# A nanobody against a peptidase M15C domain, mutation by mutation

We begin with a nanobody resting against a largely helical face of its target, a peptidase M15C domain-containing protein. Every structure and binding effect here comes from computation, not measurement.

Target: MKLSEKRALFTQLLAQLILWAGTQDRVSVALDQVKRTQAEADANAKSGAGIRNSLHLLGLAGDLILYKDGKYMDKSEDYKFLGDYWKSLHPLCRWGGDFKSRPDGNHFSLEHEGVQ

Starting nanobody: QVQLQESGGGLVQAGGSLRLSCAVSGSDFPFNNMGWYRQAPGKQREFVASINTNGITVYRDSVKGRFTISRDNAKNTVYLQMNSLKPEDTAVYYCNANEIFEEFPFLLVTYWGQGTQVTVSS

In silico complex, binder last:
């Protein structure tokens, strides 16, 4: 699968996740960062906020902001229901809450060349 | 033309059980993601359960441990076993099927059934 085709697949899957979230009682989601510039990735790596070789650079990752009953949810565990559904959509779907060294529950991606 | 037909709804006392079935006709292949949604009068349609071709399941929290989704790919049918039913489970239950065709542009196809009424009396 070419990178451009994989980006299109990721976009379709992310849209499904967003629409599905709207079927959950008292849940709202908003987009946070999707595609990231090289400059942002470098700055995040220097500050420790992220990794330099992020799938966000390739357009294969996106972050969601979760609200329940209007409350901003800030723990990875709060995103588990989104993560479970995301992983059910395609064999390459990866949820950031499963990351061992840097759990990141708001992060949703397609695995690419061994990178999550 | 693809059609989804639900069956197995009805009236049951609280604590009882029902088994819903959803048969797919007009398709030569099992859809990747199939599931159940429900809608009570005056409320938005809400997710109940889903299952993919590999058997990965997702449940609404309020039904976990009471409902079990399963599928028979050879019969192109999905089931929802509903145990320990409560009055709040009263709704029209809709079968849903989704597929992303794996050739670019990855067209999303979504089908819905006509619904089956489930009524749980107190």
């Amino acid at each position: 699968m070419k990178l451009s085709e994989k980006r299109a697949l990721f976009t379709q899957l992310l849209a499904q996740l967003i629409l599905w979230a709207g079927t959950q009682d008292r849940v709202s989601v908003a987009l946070d960062q999707v595609k990231r510039t090289q400059a942002e990735a470098d700055a995040n790596a220097k500050s420790g906020a992220g990794i330099r070789n992020s799938l966000h650079l390739l357009g294969l990752a996106g972050d969601l902001i979760l609200y329940k009953d209007g409350k901003y949810m800030d723990k990875s565990e709060d995103y588990k229901f989104l993560g479970d559904y995301w992983k059910s959509l395609h064999p390459l779907c990866r949820w950031g809450g499963d990351f061992k060294s840097r759990p990141d529950g708001n992060h949703f991606s397609l695995e690419h060349e061994g990178v999550q | 033309q693809v059609q989804l037909q639900e069956s197995g709804g009805g009236l049951v006392q609280a604590g009882g059980s029902l088994r819903l079935s959803c048969a797919v006709s007009g398709s030569d292949f099992p859809f990747n993601n199939m599931g159940w949604y429900r809608q009570a009068p005056g409320k938005q349609r809400e997710f109940v359960a889903s299952i993919n071709t590999n058997g990965i399941t997702v449940y609404r929290d309020s039904v976990k441990g009471r409902f079990t989704i399963s599928r028979d790919n050879a019969k192109n049918t999905v089931y929802l076993q509903m145990n320990s039913l409560k009055p709040e489970d009263t709704a029209v239950y809709y079968c849903n099927a989704n597929e992303i065709f794996e050739e670019f542009p990855f067209l999303l196809v979504t089908y819905w059934g006509q619904g089956t009424q489930v009524t749980v009396s107190s």

Numbering runs sequentially along each chain, not by an antibody scheme.

The binder's CDR3 lays Ile100, Phe104, Phe106 and Leu108 along the target's N-terminal stretch, from Met1 to Gln16. In CDR2, Ile56 meets the target's Ser88, and Val58 meets its Trp20, Asp84 and Tyr85. The binder's Asn32 and Asn52 hydrogen-bond to the target backbone at Leu89 and Ser88, respectively, while framework residues Tyr37 and Phe47 lean on the target's Thr23 and Trp20.

Each round makes one mutation in the best design so far, the incumbent, and is judged against it.

## Round 1: F104W

The modeled complex suggests that F104W leaves binding about the same. The binder's Phe104 rests on the target's Glu5, and the larger tryptophan reaches Ala8 too. There seems to be room for the extra ring but little reward, so we keep phenylalanine.

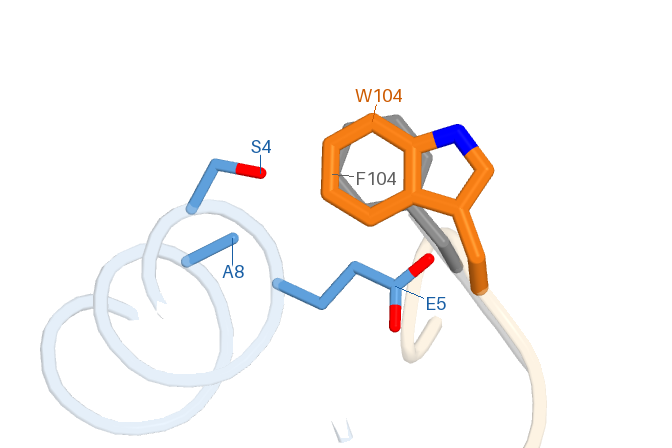
F104W beside the target's Ser4, Glu5 and Ala8, with the old side chain gray, the new one orange and target residues blue. Only one of the repeated predictions is pictured each time, with dashes for its possible hydrogen bonds; the text follows the consensus of the predictions, so the two can differ.

## Round 2: I100R

In the I100R variant, the binder's predicted hold is far weaker. Ile100 in CDR3 nestles against the target's Leu9 and Leu13, whereas arginine yields no reliable pose. A charged group is probably a poor partner for those leucines.

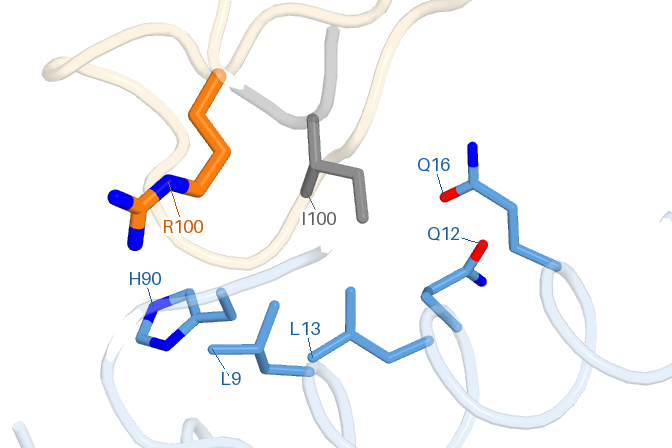
I100R with the target's Leu9, Gln12, Leu13, Gln16 and His90.

## Round 3: N52V

After N52V, the modeled interface is much less stable, and the binder cannot be placed with confidence. Valine has no side-chain group to replace the hydrogen bond from CDR2's Asn52 to the target's Ser88 backbone, which may explain the loss.

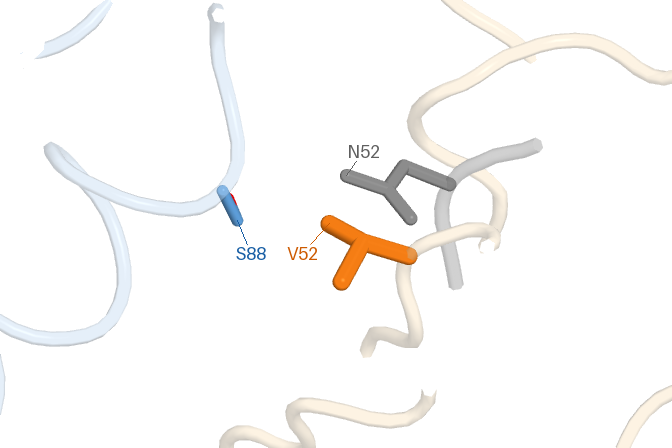
N52V next to the target's Ser88.

## Round 4: F106L

Carrying F106L, the binder is expected to attach far less firmly. Phe106 in CDR3 spans the target's Met1, Glu5, Ala8 and Leu9, and leucine leaves no dependable pose. Staying hydrophobic is apparently not enough here, though the contacts don't say why.

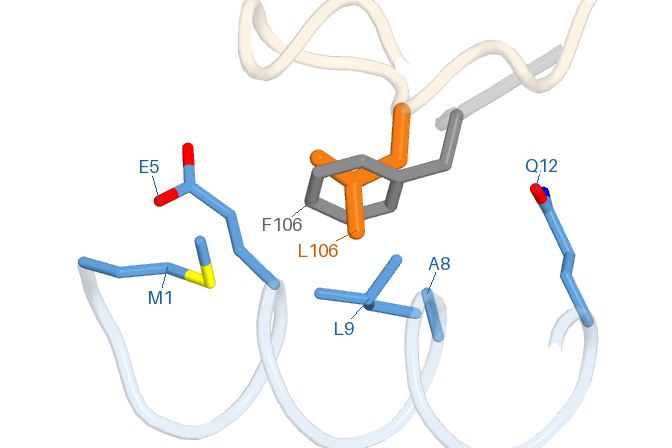
F106L among the target's Met1, Glu5, Ala8, Leu9 and Gln12.

## Round 5: V58Y

Per the model, binding after V58Y moves sharply downward, with no convincing placement. The binder's Val58 fits against the target's Trp20, Asp84 and Tyr85, and a tyrosine ring may be too bulky for that space.

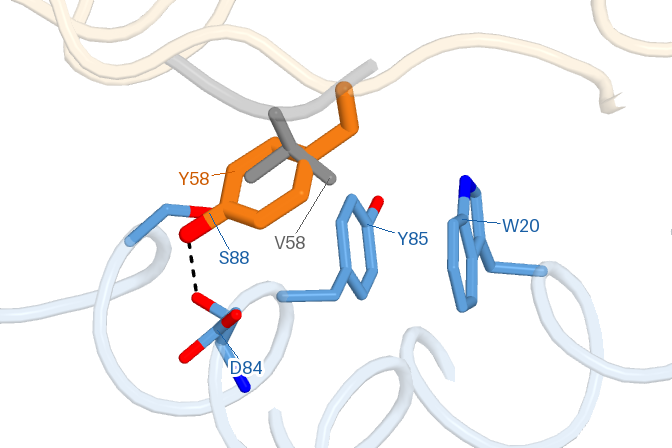
V58Y with the target's Trp20, Asp84, Tyr85 and Ser88.

## Round 6: F104R

F104R yields a much looser binder in the prediction. You might expect arginine to pair with the target's Glu5, where the binder's phenylalanine rests, but no trustworthy pose emerges. Since tryptophan is tolerated, this position seems to prefer an aromatic face.

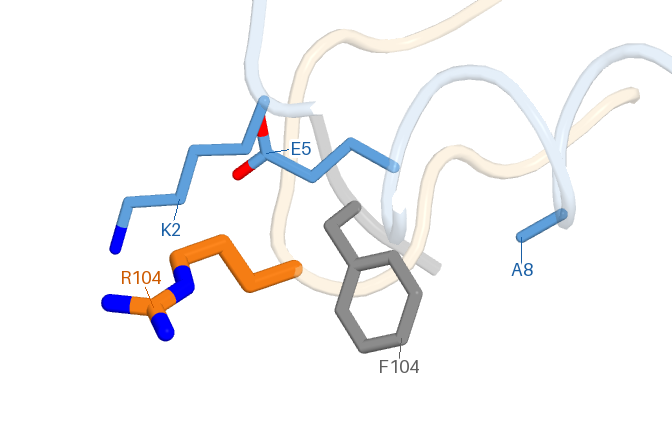
F104R near the target's Lys2, Glu5 and Ala8.

## Round 7: N52Q

The modeled complex suggests that N52Q greatly loosens binding, leaving the pose uncertain. Glutamine keeps the binder's amide but adds a carbon, so the bond to the target's Ser88 backbone may need the right reach as well as the right chemistry.

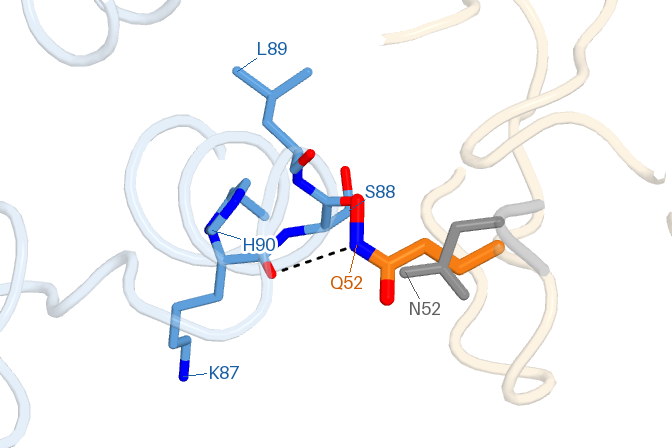
N52Q beside the target's Lys87, Ser88, Leu89 and His90.

## Round 8: F106R

In the F106R variant, the computed hold is stronger. Curiously, arginine gives up the ring's packing on the target's Met1, Glu5, Ala8 and Leu9 and makes no lasting contact itself. Its neighbors shift: the binder's Ile100 trades the target's Leu13 for His90, Glu102 picks up Met1, and Phe104 gains Ser4.

Perhaps CDR3 settles differently with a side chain that is comfortable in water, which leucine is not. F106R becomes the incumbent.

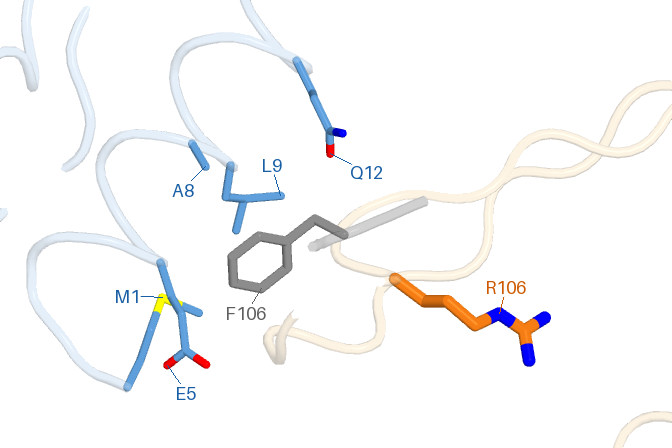
F106R with the target's Met1, Glu5, Ala8, Leu9 and Gln12.

## Round 9: P105A

The interface after P105A is predicted to be far less stable, with no credible pose. The binder's Pro105 has no persistent target contact, so lost packing cannot explain this. Proline restricts the backbone and may hold CDR3 in shape.

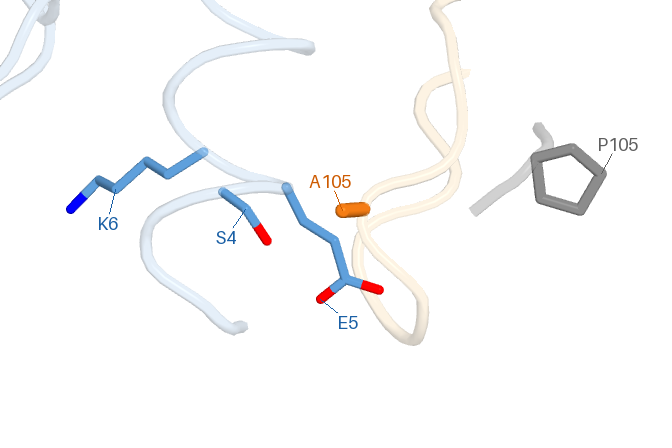
P105A laid onto the earlier design's pose, near the target's Ser4, Glu5 and Lys6.

## Round 10: L108N

With L108N, the binder is expected to attach much less firmly, and its position is unresolved. In the incumbent, Leu108 of CDR3 lies against the target's Gln12 and Leu13, and its backbone hydrogen-bonds to Gln12. A polar amide probably cannot replace that nonpolar packing.

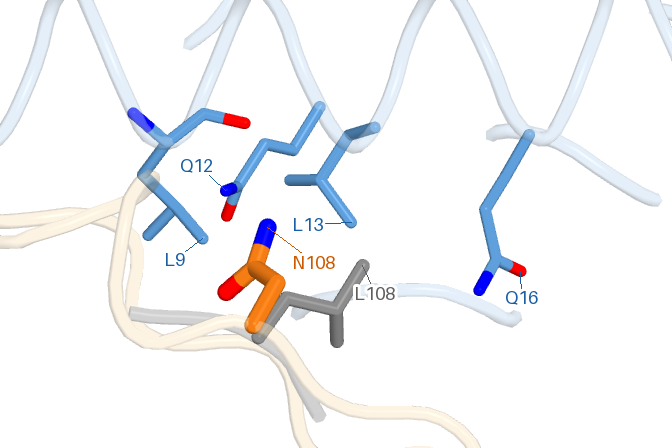
L108N laid onto the earlier design's pose, with the target's Leu9, Gln12, Leu13 and Gln16.

## Round 11: T110A

Modeled binding after T110A drops steeply, and no reliable pose remains. The binder's Thr110 only grazes the target's Gln16, too little to explain the result. Its branched side chain may instead support the base of CDR3.

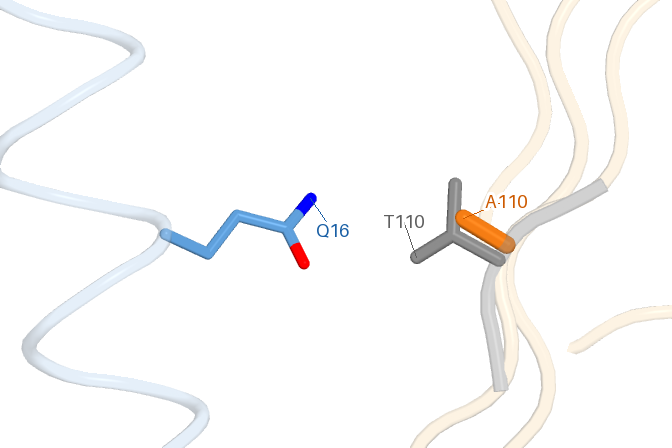
T110A near the target's Gln16.

## Round 12: N98L

N98L yields a far tighter binder in the model. At the start of CDR3, Asn98 hydrogen-bonds to the target's Gln16, and leucine packs against that residue instead. The binder's Tyr37 also regains its starting contact with the target's Thr23.

Burying an amide costs its bonds to water, so a nonpolar side chain may be the better bargain, even beside a polar partner. N98L joins F106R in the incumbent.

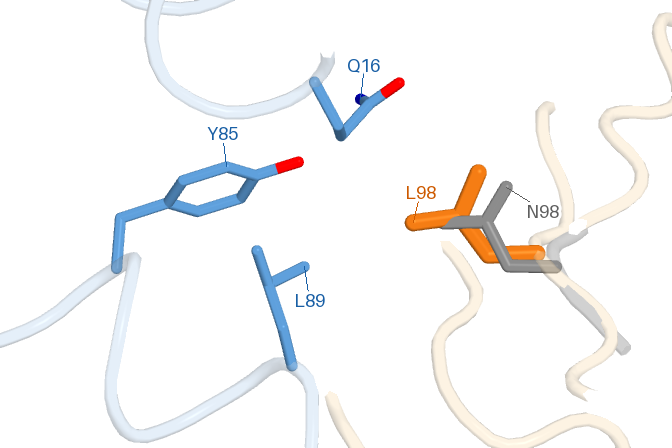
N98L with the target's Gln16, Tyr85 and Leu89.

## Round 13: L108S

The modeled complex suggests that L108S loosens binding. Serine keeps the backbone bond to the target's Gln12 and adds a hydrogen bond to Gln16, but loses leucine's packing on Gln12 and Leu13.

Elsewhere, the binder's Ile100 moves from the target's Leu9 and His90 to Leu13, Arg106 gains a backbone bond to Gln12, and Arg60 loses its bond to the Thr23 backbone. The new hydrogen bonds apparently do not repay what is lost.

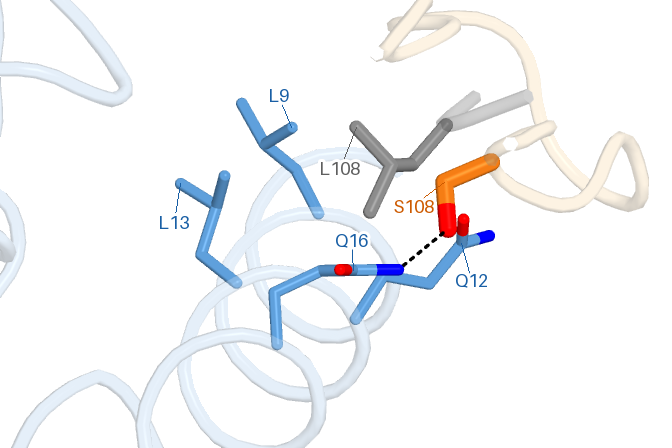
L108S among the target's Leu9, Gln12, Leu13 and Gln16.

## Round 14: E103R

In the E103R variant, the predicted hold is essentially unchanged. Glutamate and arginine at this CDR3 position both just brush the target's Glu5, so charge seems to matter little. The incumbent stands.

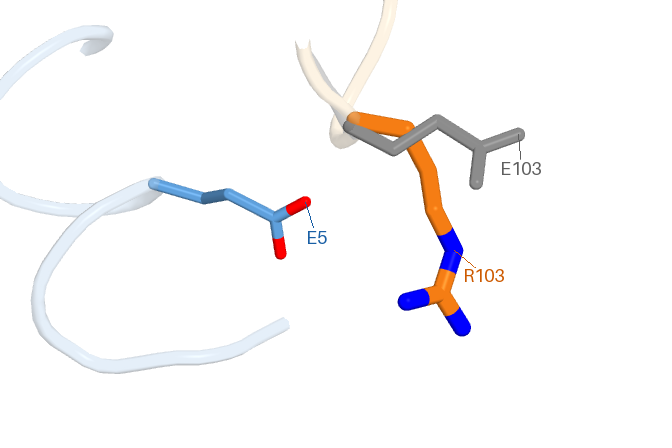
E103R beside the target's Glu5.

## Round 15: E103H

After E103H, the modeled interface is plausibly as stable as before. Histidine turns the binder's glancing contact with the target's Glu5 into packing and a hydrogen bond, perhaps too exposed to water to count for much. We keep glutamate.

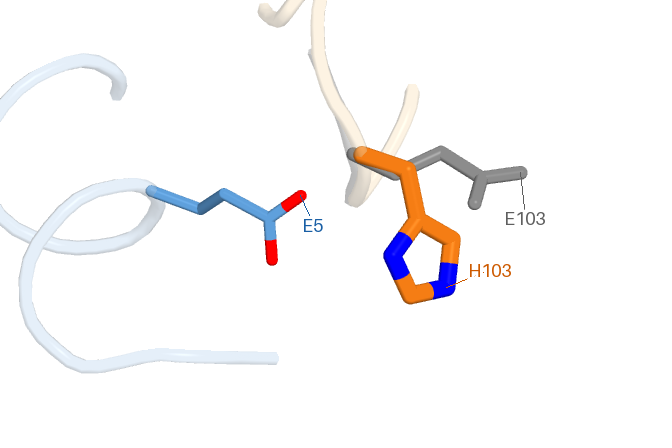
E103H beside the target's Glu5.

## Round 16: N52L

Carrying N52L, the binder is predicted to attach far less firmly, without a settled pose. Leucine is close to asparagine in size, but its side chain cannot bond to the target's Ser88 backbone. Alongside valine and glutamine, it points to a need for a short amide.

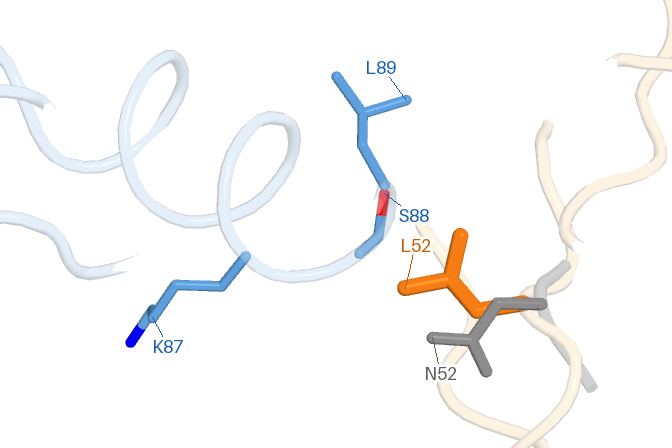
N52L laid onto the earlier design's pose, with the target's Lys87, Ser88 and Leu89.

## Round 17: L108V

Per the model, binding after L108V moves neither up nor down appreciably. Valine loses the backbone bond to the target's Gln12 but packs on Gln12, Leu13 and Gln16. The binder's Leu98 slips off Gln16, while its Asn33 gains hydrogen bonds to the target's Ser88.

Unlike asparagine and serine, valine stays nonpolar, which seems to be what matters. The incumbent keeps leucine.

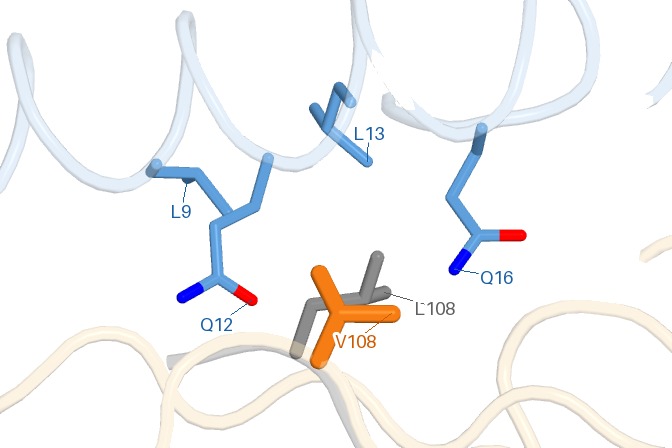
L108V among the target's Leu9, Gln12, Leu13 and Gln16.

## Round 18: L98Q

L98Q yields a looser binder in the prediction. Glutamine swaps packing on the target's Gln16 for a hydrogen bond, and the binder's Tyr37 leaves Thr23. The binder's Asn32 and Asn33 gain bonds to the target backbone at Leu89 and Ser88, and Arg60 forms a salt bridge with the target's Asp25. Even so, an amide at position 98 again trails leucine.

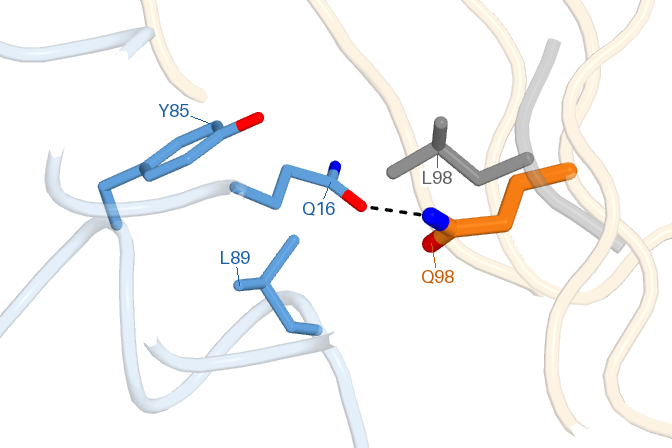
L98Q with the target's Gln16, Tyr85 and Leu89.

## Round 19: E103N

The modeled complex suggests that E103N makes no real difference to binding. Asparagine, like glutamate, only skims the target's Glu5. The binder's Tyr37 loses the target's Thr23 at no evident cost, so that contact is probably not decisive. The incumbent stays.

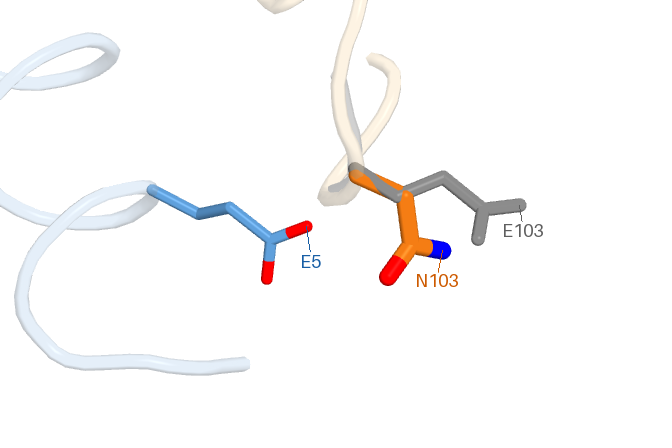
E103N beside the target's Glu5.

## The final design and what this target wants

The best design carries F106R and N98L. It has a confidently modeled interface and is predicted to bind far better than the start.

Final nanobody: QVQLQESGGGLVQAGGSLRLSCAVSGSDFPFNNMGWYRQAPGKQREFVASINTNGITVYRDSVKGRFTISRDNAKNTVYLQMNSLKPEDTAVYYCNALEIFEEFPRLLVTYWGQGTQVTVSS

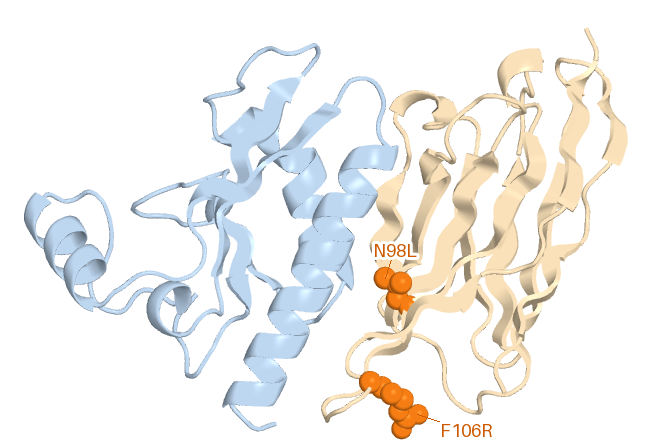
The whole final complex, with the target pale blue, the binder pale orange and the side chains that differ from the start as orange spheres.

Along the target's N-terminal helix, the predictions favor nonpolar packing from CDR3: leucine at 98 against Gln16, isoleucine at 100 against Leu9 and nearby His90, and leucine or valine at 108 against Gln12 and Leu13. They also favor an aromatic ring at 104, over Ser4, Glu5 and Ala8. The binder's Leu107 adds packing on the target's Ala8 and Leu9, and Glu102 on Met1, though neither is varied here.

In CDR2, the predictions favor asparagine at 52 for the target's Ser88 backbone, and compact valine at 58 against Tyr85. The framework, also unvaried, contributes Phe47 on the target's Trp20, and Tyr37 and Arg60 at Thr23.

Away from close contact, the model prefers arginine at 106 and keeping Pro105 and Thr110, possibly for loop shape, while 103 accepts every replacement tried. It disfavors arginine at 100 or 104, leucine at 106, tyrosine at 58, and each substitute tried for Asn52. Above all, the predictions advise against trading nonpolar packing at 98 or 108 for polar side chains, even ones that add hydrogen bonds.